Fitting a nanobody to virulence-associated protein E

How can a nanobody grip a surface where exposed loop backbone, nonpolar side chains and charges of both signs lie close together? Each polar group it covers gives up water and needs a new partner, while each nonpolar patch needs a matching shape. That is the problem posed by this site on virulence-associated protein E from Lachnospiraceae, whose sequence here may be a single domain. All structures and binding effects below are predictions from scoring modelled interfaces, not measurements.

Target: MPEDTKAGMIQAFLDSHPGDTVCSKQLYKEALNHAFDEPKQWEIREINEIMNQCVTGWNYFSNPRMFAGYGRQKGWERENARTEPATDSGNGTEKIP

Starting nanobody: QVKLQESGGGLVQPGESLTLSCAVSVRDISYYDFGWYRQAPGKQREMVASITVRGFPNYLDSVKGRFTVSRDNTKNTVKLQMNSLKPEDTAIYYCNALDVKRSSGPEYWGQGTQVTVSS

Structure prediction before any mutation:
Amino acid sequence: MPEDTKAGMIQAFLDSHPGDTVCSKQLYKEALNHAFDEPKQWEIREINEIMNQCVTGWNYFSNPRMFAGYGRQKGWERENARTEPATDSGNGTEKIP
Amino acid sequence: QVKLQESGGGLVQPGESLTLSCAVSVRDISYYDFGWYRQAPGKQREMVASITVRGFPNYLDSVKGRFTVSRDNTKNTVKLQMNSLKPEDTAIYYCNALDVKRSSGPEYWGQGTQVTVSS
Repeated sequence: MPEDTKAGMIQAFLDSHPGDTVCSKQLYKEALNHAFDEPKQWEIREINEIMNQCVTGWNYFSNPRMFAGYGRQKGWERENARTEPATDSGNGTEKIP
Repeated sequence: QVKLQESGGGLVQPGESLTLSCAVSVRDISYYDFGWYRQAPGKQREMVASITVRGFPNYLDSVKGRFTVSRDNTKNTVKLQMNSLKPEDTAIYYCNALDVKRSSGPEYWGQGTQVTVSS
């Protein structure tokens, strides 16, 4: 599958995604339609390259967070996600009016 | 605050079926991912099935083809259909929720429902 096609599928998934976080395993299975297999290391790297090079509006996080069905994973969160009033505020959530 | 209440557990024979239900105490579950976990005595809790906000399911390998997770956002419920039950499926089953709009929000857990598959 050409990289432009995979990037398009990932972008379409992200545009319609209701949540504020994604991980590579989720993108492999849900955006690229691999419900019944597991990604190889090079497939994870390809998704990471797409997220870093072809996708805007999402920020990488390296501290693992829980993803239902995928366990604790590094991933990406929306740049403009609303933050709760919390001790954790401000990181990656700044908006330019 | 999200409260989860499991129901539908019980005692069954091998090969029989049960349907577990998780009632969720919010107005709108459309921004939550859900999981079903189980824990047998003396064992670690393990994820059995999950279902995302988009309705995408994942399963533990040993239950694939036998269990089906589903959600009904209009009734604020999550269900686990368990077919072809085996003694190895005996455990307390827990419903779990994650808010997908909070990047570091808490996991919410129910109190669990017992499933016992006897010979």

Numbering is sequential along each chain, not by an antibody scheme. Substitutions are always in the binder and are made on the current lead, initially the starting nanobody.

1. Problem: Framing the first test are CDR2's N58, which hydrogen-bonds to and rests against target Y70, and two CDR3 residues. V100 touches target G19 and pairs backbones with D20, while K101 forms a salt bridge with D20. What does N58G/V100A/K101G do? Solution: The design ranks far lower and cannot be placed reliably on the target. Lost side-chain contacts and the flexibility of two glycines may both contribute, but no single substitution can be blamed.

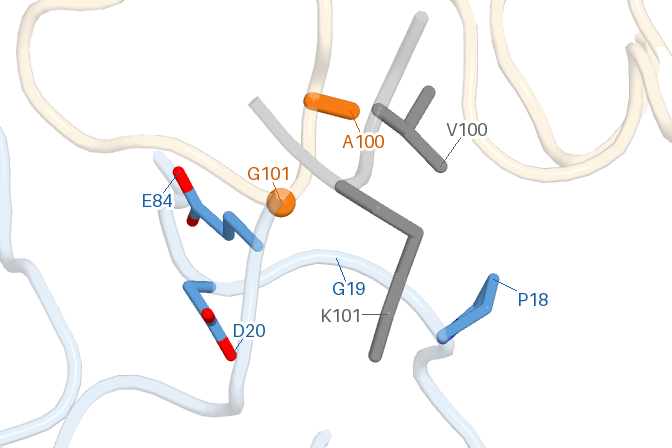
V100A/K101G near target P18, G19 and D20, with old side chains gray, new ones orange and target residues blue. In every panel, a dashed line is a polar contact in that particular model; a bond that most other predictions lack is treated as absent in the text.

2. Problem: F56 in CDR2 lies against target K29 and E30, in a helix, and loop residue A35. How does adding a hydroxyl with F56Y fare? Solution: The predicted effect is negative. Y56 keeps those neighbors and hydrogen-bonds to the K29 backbone, but the binder shifts. Accommodating the hydroxyl may cost more than the bond returns.

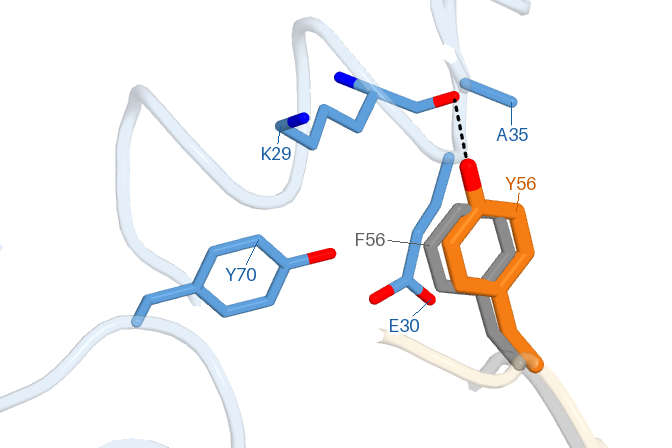
F56Y beside target K29, E30 and A35.

3. Problem: K101 lies against target D20 and pairs with its negative charge. What happens with the neutral aromatic substitution K101Y? Solution: It is far inferior by the score. The binder moves, and Y101 meets target R82 instead. Tyrosine cannot replace the salt bridge, which probably helps position CDR3.

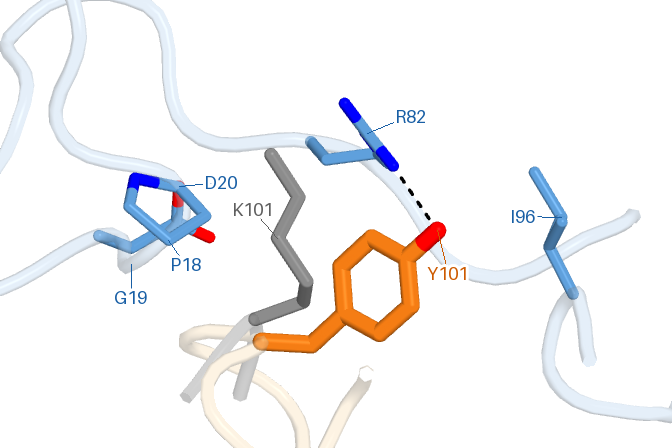
K101Y with target G19, D20 and R82.

4. Problem: R54 in CDR2 touches target F13 and P18 and hydrogen-bonds to S16. V100 sits at target G19 and D20, and CDR3's S103 hydrogen-bonds to strand residues R65 and E77. How does R54K/V100F/S103L compare? Solution: It ranks far lower, with no dependable binding geometry. Lysine offers fewer hydrogen-bond donors than arginine, and the other two substitutions add bulk, but their effects cannot be separated.

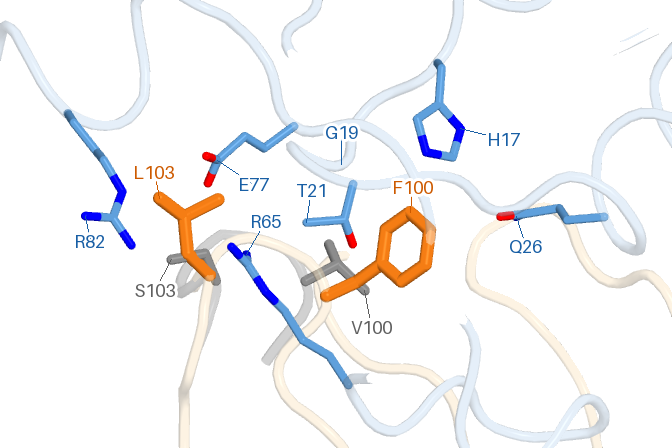
V100F/S103L near target G19, T21, R65 and E77.

5. Problem: F34 in CDR1 only grazes target A68, V53 in CDR2 leans on P18, and K101 pairs with D20. What follows from F34L/V53L/K101T? Solution: The predicted effect is strongly negative, and the binder's placement becomes uncertain. Losing the K101 charge would fit design 3, though either leucine could also be responsible.

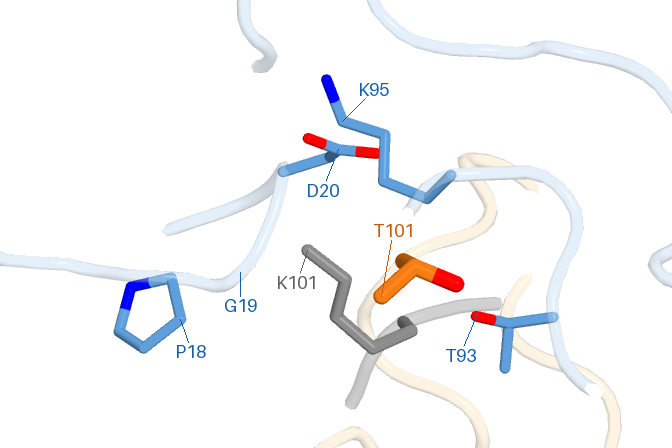
K101T near target P18, G19 and D20.

6. Problem: R54 contacts target F13 and P18 and bonds to both the side chain and backbone of S16. How does the broad ring of R54W serve here? Solution: The design is far inferior by the score, and no trustworthy arrangement emerges. Rigid tryptophan probably cannot copy arginine's flexible reach and multiple hydrogen bonds.

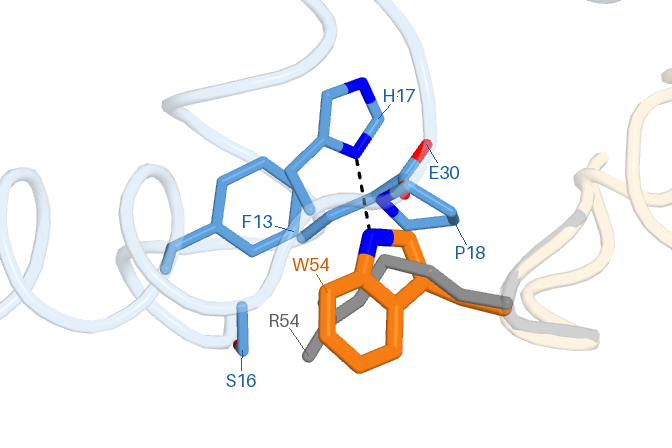
R54W among target F13, S16, H17 and P18.

7. Problem: L98 in CDR3 covers the nonpolar strand residues M66 and A68 of the target. What does the larger side chain of L98Y bring? Solution: It ranks far lower. Y98 touches the same two residues, while binder S103 loses its hydrogen bond to target E77. The ring may displace CDR3, although the contacts hardly explain so large a drop.

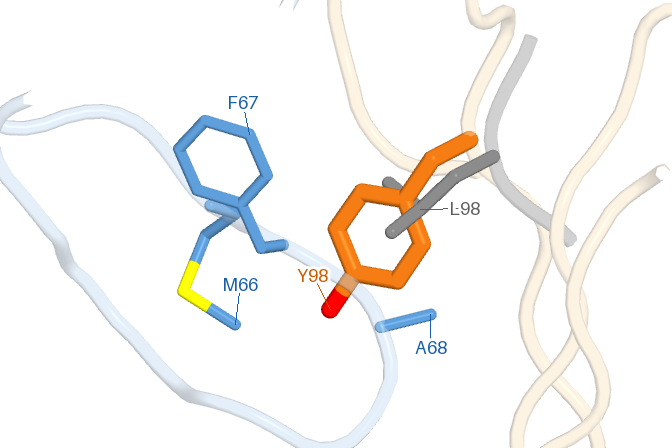
L98Y against target M66, F67 and A68.

8. Problem: D33 in CDR1 rests against target A68. What comes of D33N, which keeps the size but removes the charge? Solution: The predicted effect is strongly negative, leaving no reliable model of the complex. The A68 contact alone does not explain this; the carboxylate may help organize the binder's loops or accept a hydrogen bond.

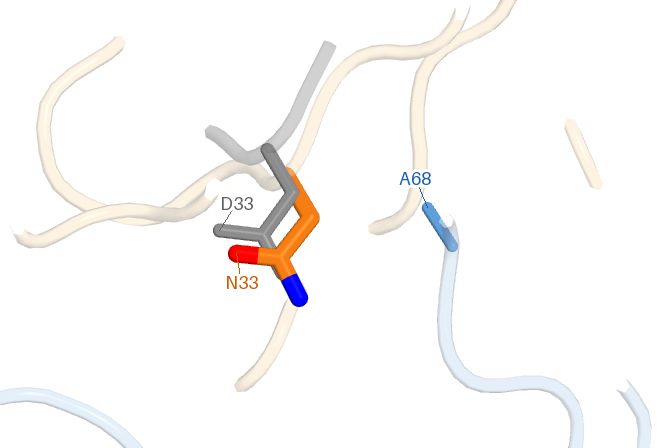
D33N next to target A68.

9. Problem: The short, branched V100 touches target G19 and pairs backbones with D20. How does the long, charged side chain of V100K fare? Solution: It ranks higher and becomes the current lead. K100 leaves G19 but keeps the D20 pairing, reaches target F67 and hydrogen-bonds to the M66 backbone. Elsewhere, binder D33 gains a bond to the A68 backbone and T52 one to E30, while N58 loses Y70 and S103 loses its bond to R65. The added reach probably helps reseat the interface.

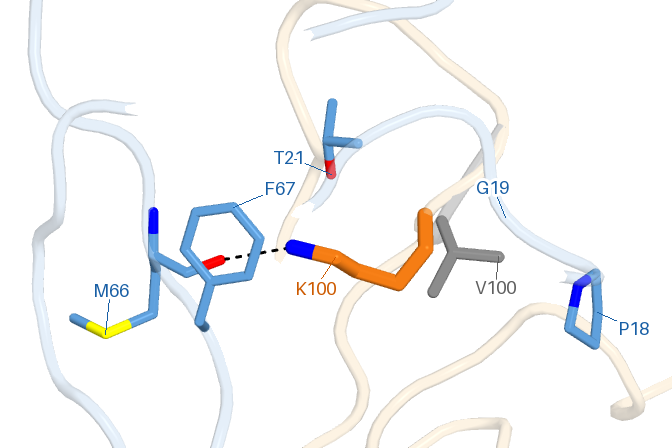
V100K with target G19, T21, M66 and F67.

10. Problem: V53 makes a nonpolar contact with target P18. What does the same exchange do here, as V53K? Solution: The design is far inferior by the score, and its position on the target is unresolved. A compact contact with proline may leave neither room for lysine nor a partner for its charge.

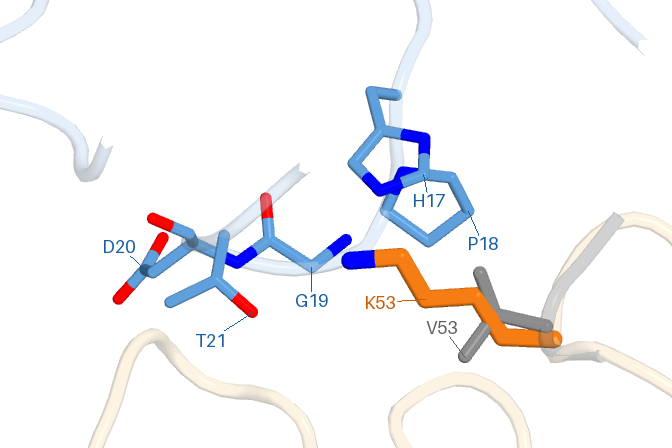
V53K laid onto the earlier design's pose, near target H17, P18 and G19.

11. Problem: In the current lead, N58 touches only target G69. What does the much larger N58W do? Solution: The predicted effect is about neutral, and the lead stands. W58 also touches G69, while binder framework residue M47 loses its contact there. The ring seems to trade one contact for another.

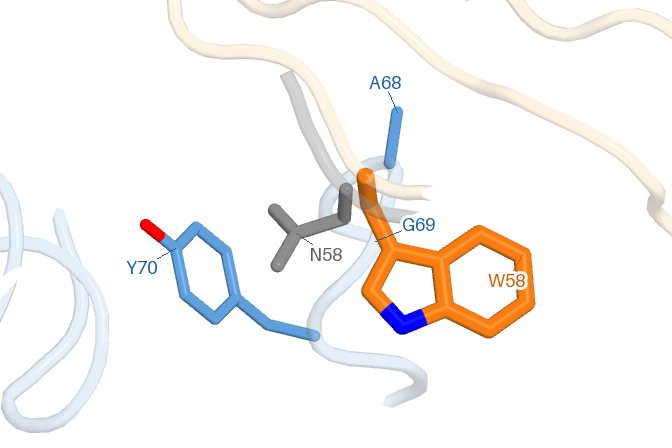
N58W beside target G69 and Y70.

12. Problem: S50 in CDR2 touches target A68 and hydrogen-bonds to the G69 backbone. How does an extra methyl group, through S50T, compare? Solution: The design ranks about level and is not kept. T50 lies against both A68 and G69, but the hydrogen bond and the M47 contact with G69 disappear. These gains and losses may cancel.

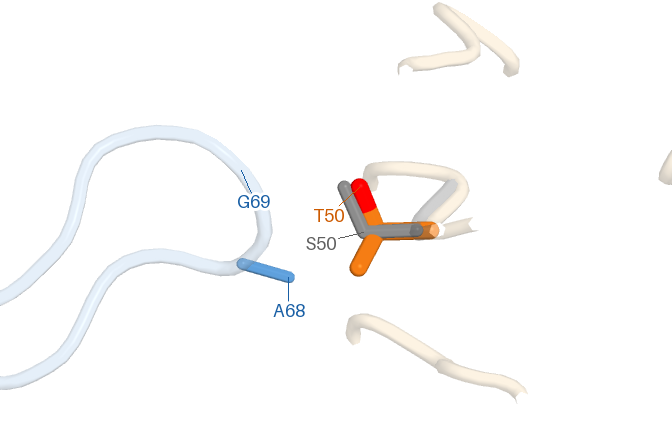
S50T at target A68 and G69.

13. Problem: K100 bonds to the target backbone at D20 and M66 and touches F67. What changes with K100R, which retains the positive charge? Solution: The score is essentially unchanged, so lysine stays. R100 keeps D20 and F67 and exchanges the M66 bond for bonds to T21 and Q26. Binder K101 gains contact with D20, while L98 loses A68. The extra hydrogen bonds may only repay the cost of leaving water.

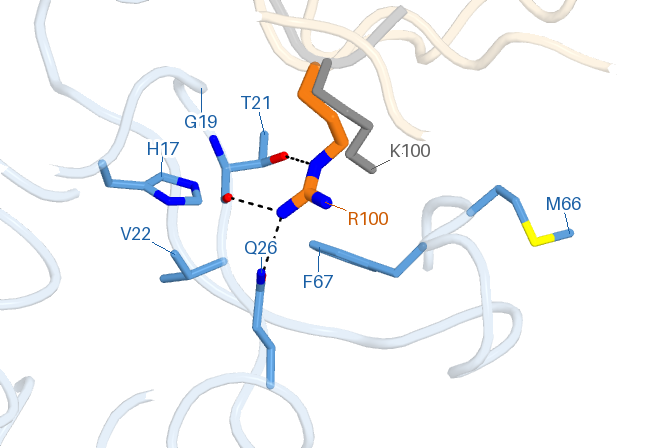
K100R among target T21, Q26, M66 and F67.

14. Problem: K100 runs past target F67 and ends in a charged group bonded to the M66 backbone. What about the long but neutral K100M? Solution: The predicted effect is positive, making this the current lead. M100 loses the M66 bond but lies against target R65 and F67, and its backbone bonds to T21 as well as D20. Methionine probably supplies the reach of lysine or arginine without burying a positive charge near R65.

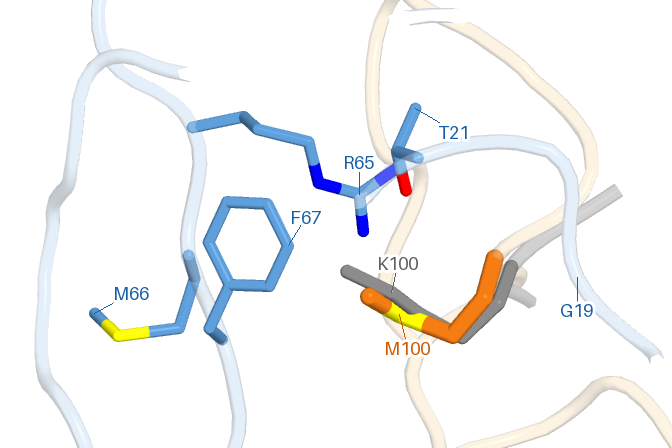
M100 from the K100M substitution, with target T21, R65 and F67.

15. Problem: N58 still touches target G69 alone. How does the small polar ring of N58H do? Solution: It ranks about the same, and the lead is unchanged. H58 reaches target Y70 as well as G69, but that contact appears to add little by itself.

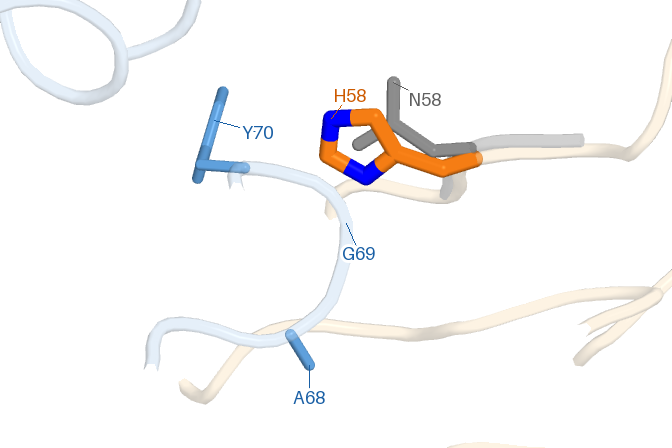
N58H alongside target G69 and Y70.

16. Problem: N58 touches target G69, S103 hydrogen-bonds to target E77, and CDR3's S104 has no lasting contact. What does N58H/S103A/S104D yield? Solution: It is superior by the score and becomes the current lead. H58 touches G69 and Y70, while A103 meets target F61 and bonds to E77 through its backbone. D104 makes no persistent contact. Since N58H alone was neutral, the gain probably involves the CDR3 pair, perhaps through nonpolar contact or loop shape, but neither substitution can be credited separately.

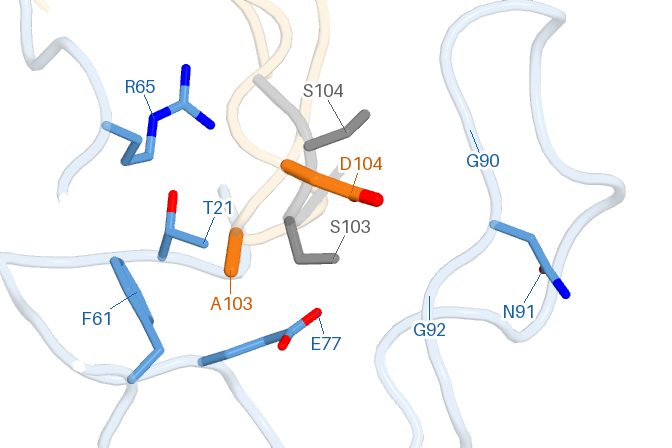
S103A/S104D near target F61, R65 and E77.

Design 16 is the best overall. It carries N58H/V100M/S103A/S104D relative to the start, ranks far higher, and has a confidently predicted interface.

Final nanobody: QVKLQESGGGLVQPGESLTLSCAVSVRDISYYDFGWYRQAPGKQREMVASITVRGFPHYLDSVKGRFTVSRDNTKNTVKLQMNSLKPEDTAIYYCNALDMKRADGPEYWGQGTQVTVSS

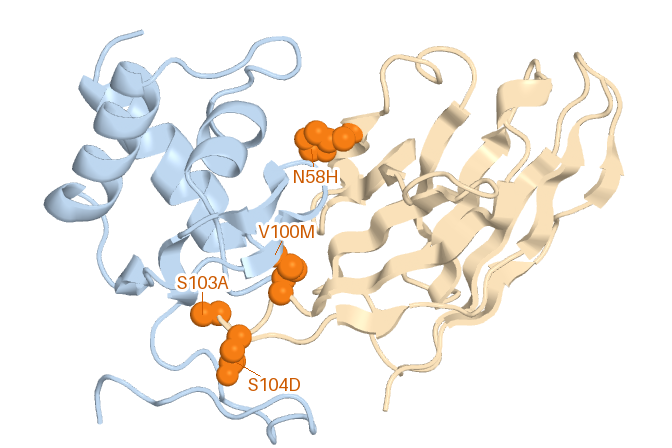
The whole final complex, with the target pale blue, the binder pale orange and side chains that differ from the start as orange spheres.

What does this target want? In CDR3, the predictions favor a long, unbranched, neutral side chain at binder position 100, lying against target R65 and F67 while its backbone pairs with D20 and T21. Beside it they favor K101 for the D20 salt bridge and leucine at 98 over M66, F67 and A68. A small A103 near target F61 is favored in the company of H58 and D104.

In CDR1 and CDR2, they favor acidic D33 at target A68, compact V53 at P18, R54 for hydrogen bonds around F13 and S16, and an unmodified phenyl ring at 56 against K29, E30 and A35. Binder T52 adds a bond to E30. Position 50 accepts serine or threonine, and 58 accepts asparagine, histidine or tryptophan.

The predictions argue against removing the charges at binder positions 33, 54 and 101, putting lysine at 53, or placing tyrosine at 56 or 98. Extra hydrogen bonds alone do not ensure stronger predicted binding; well-fitted side chains that preserve the backbone pairing appear to matter more.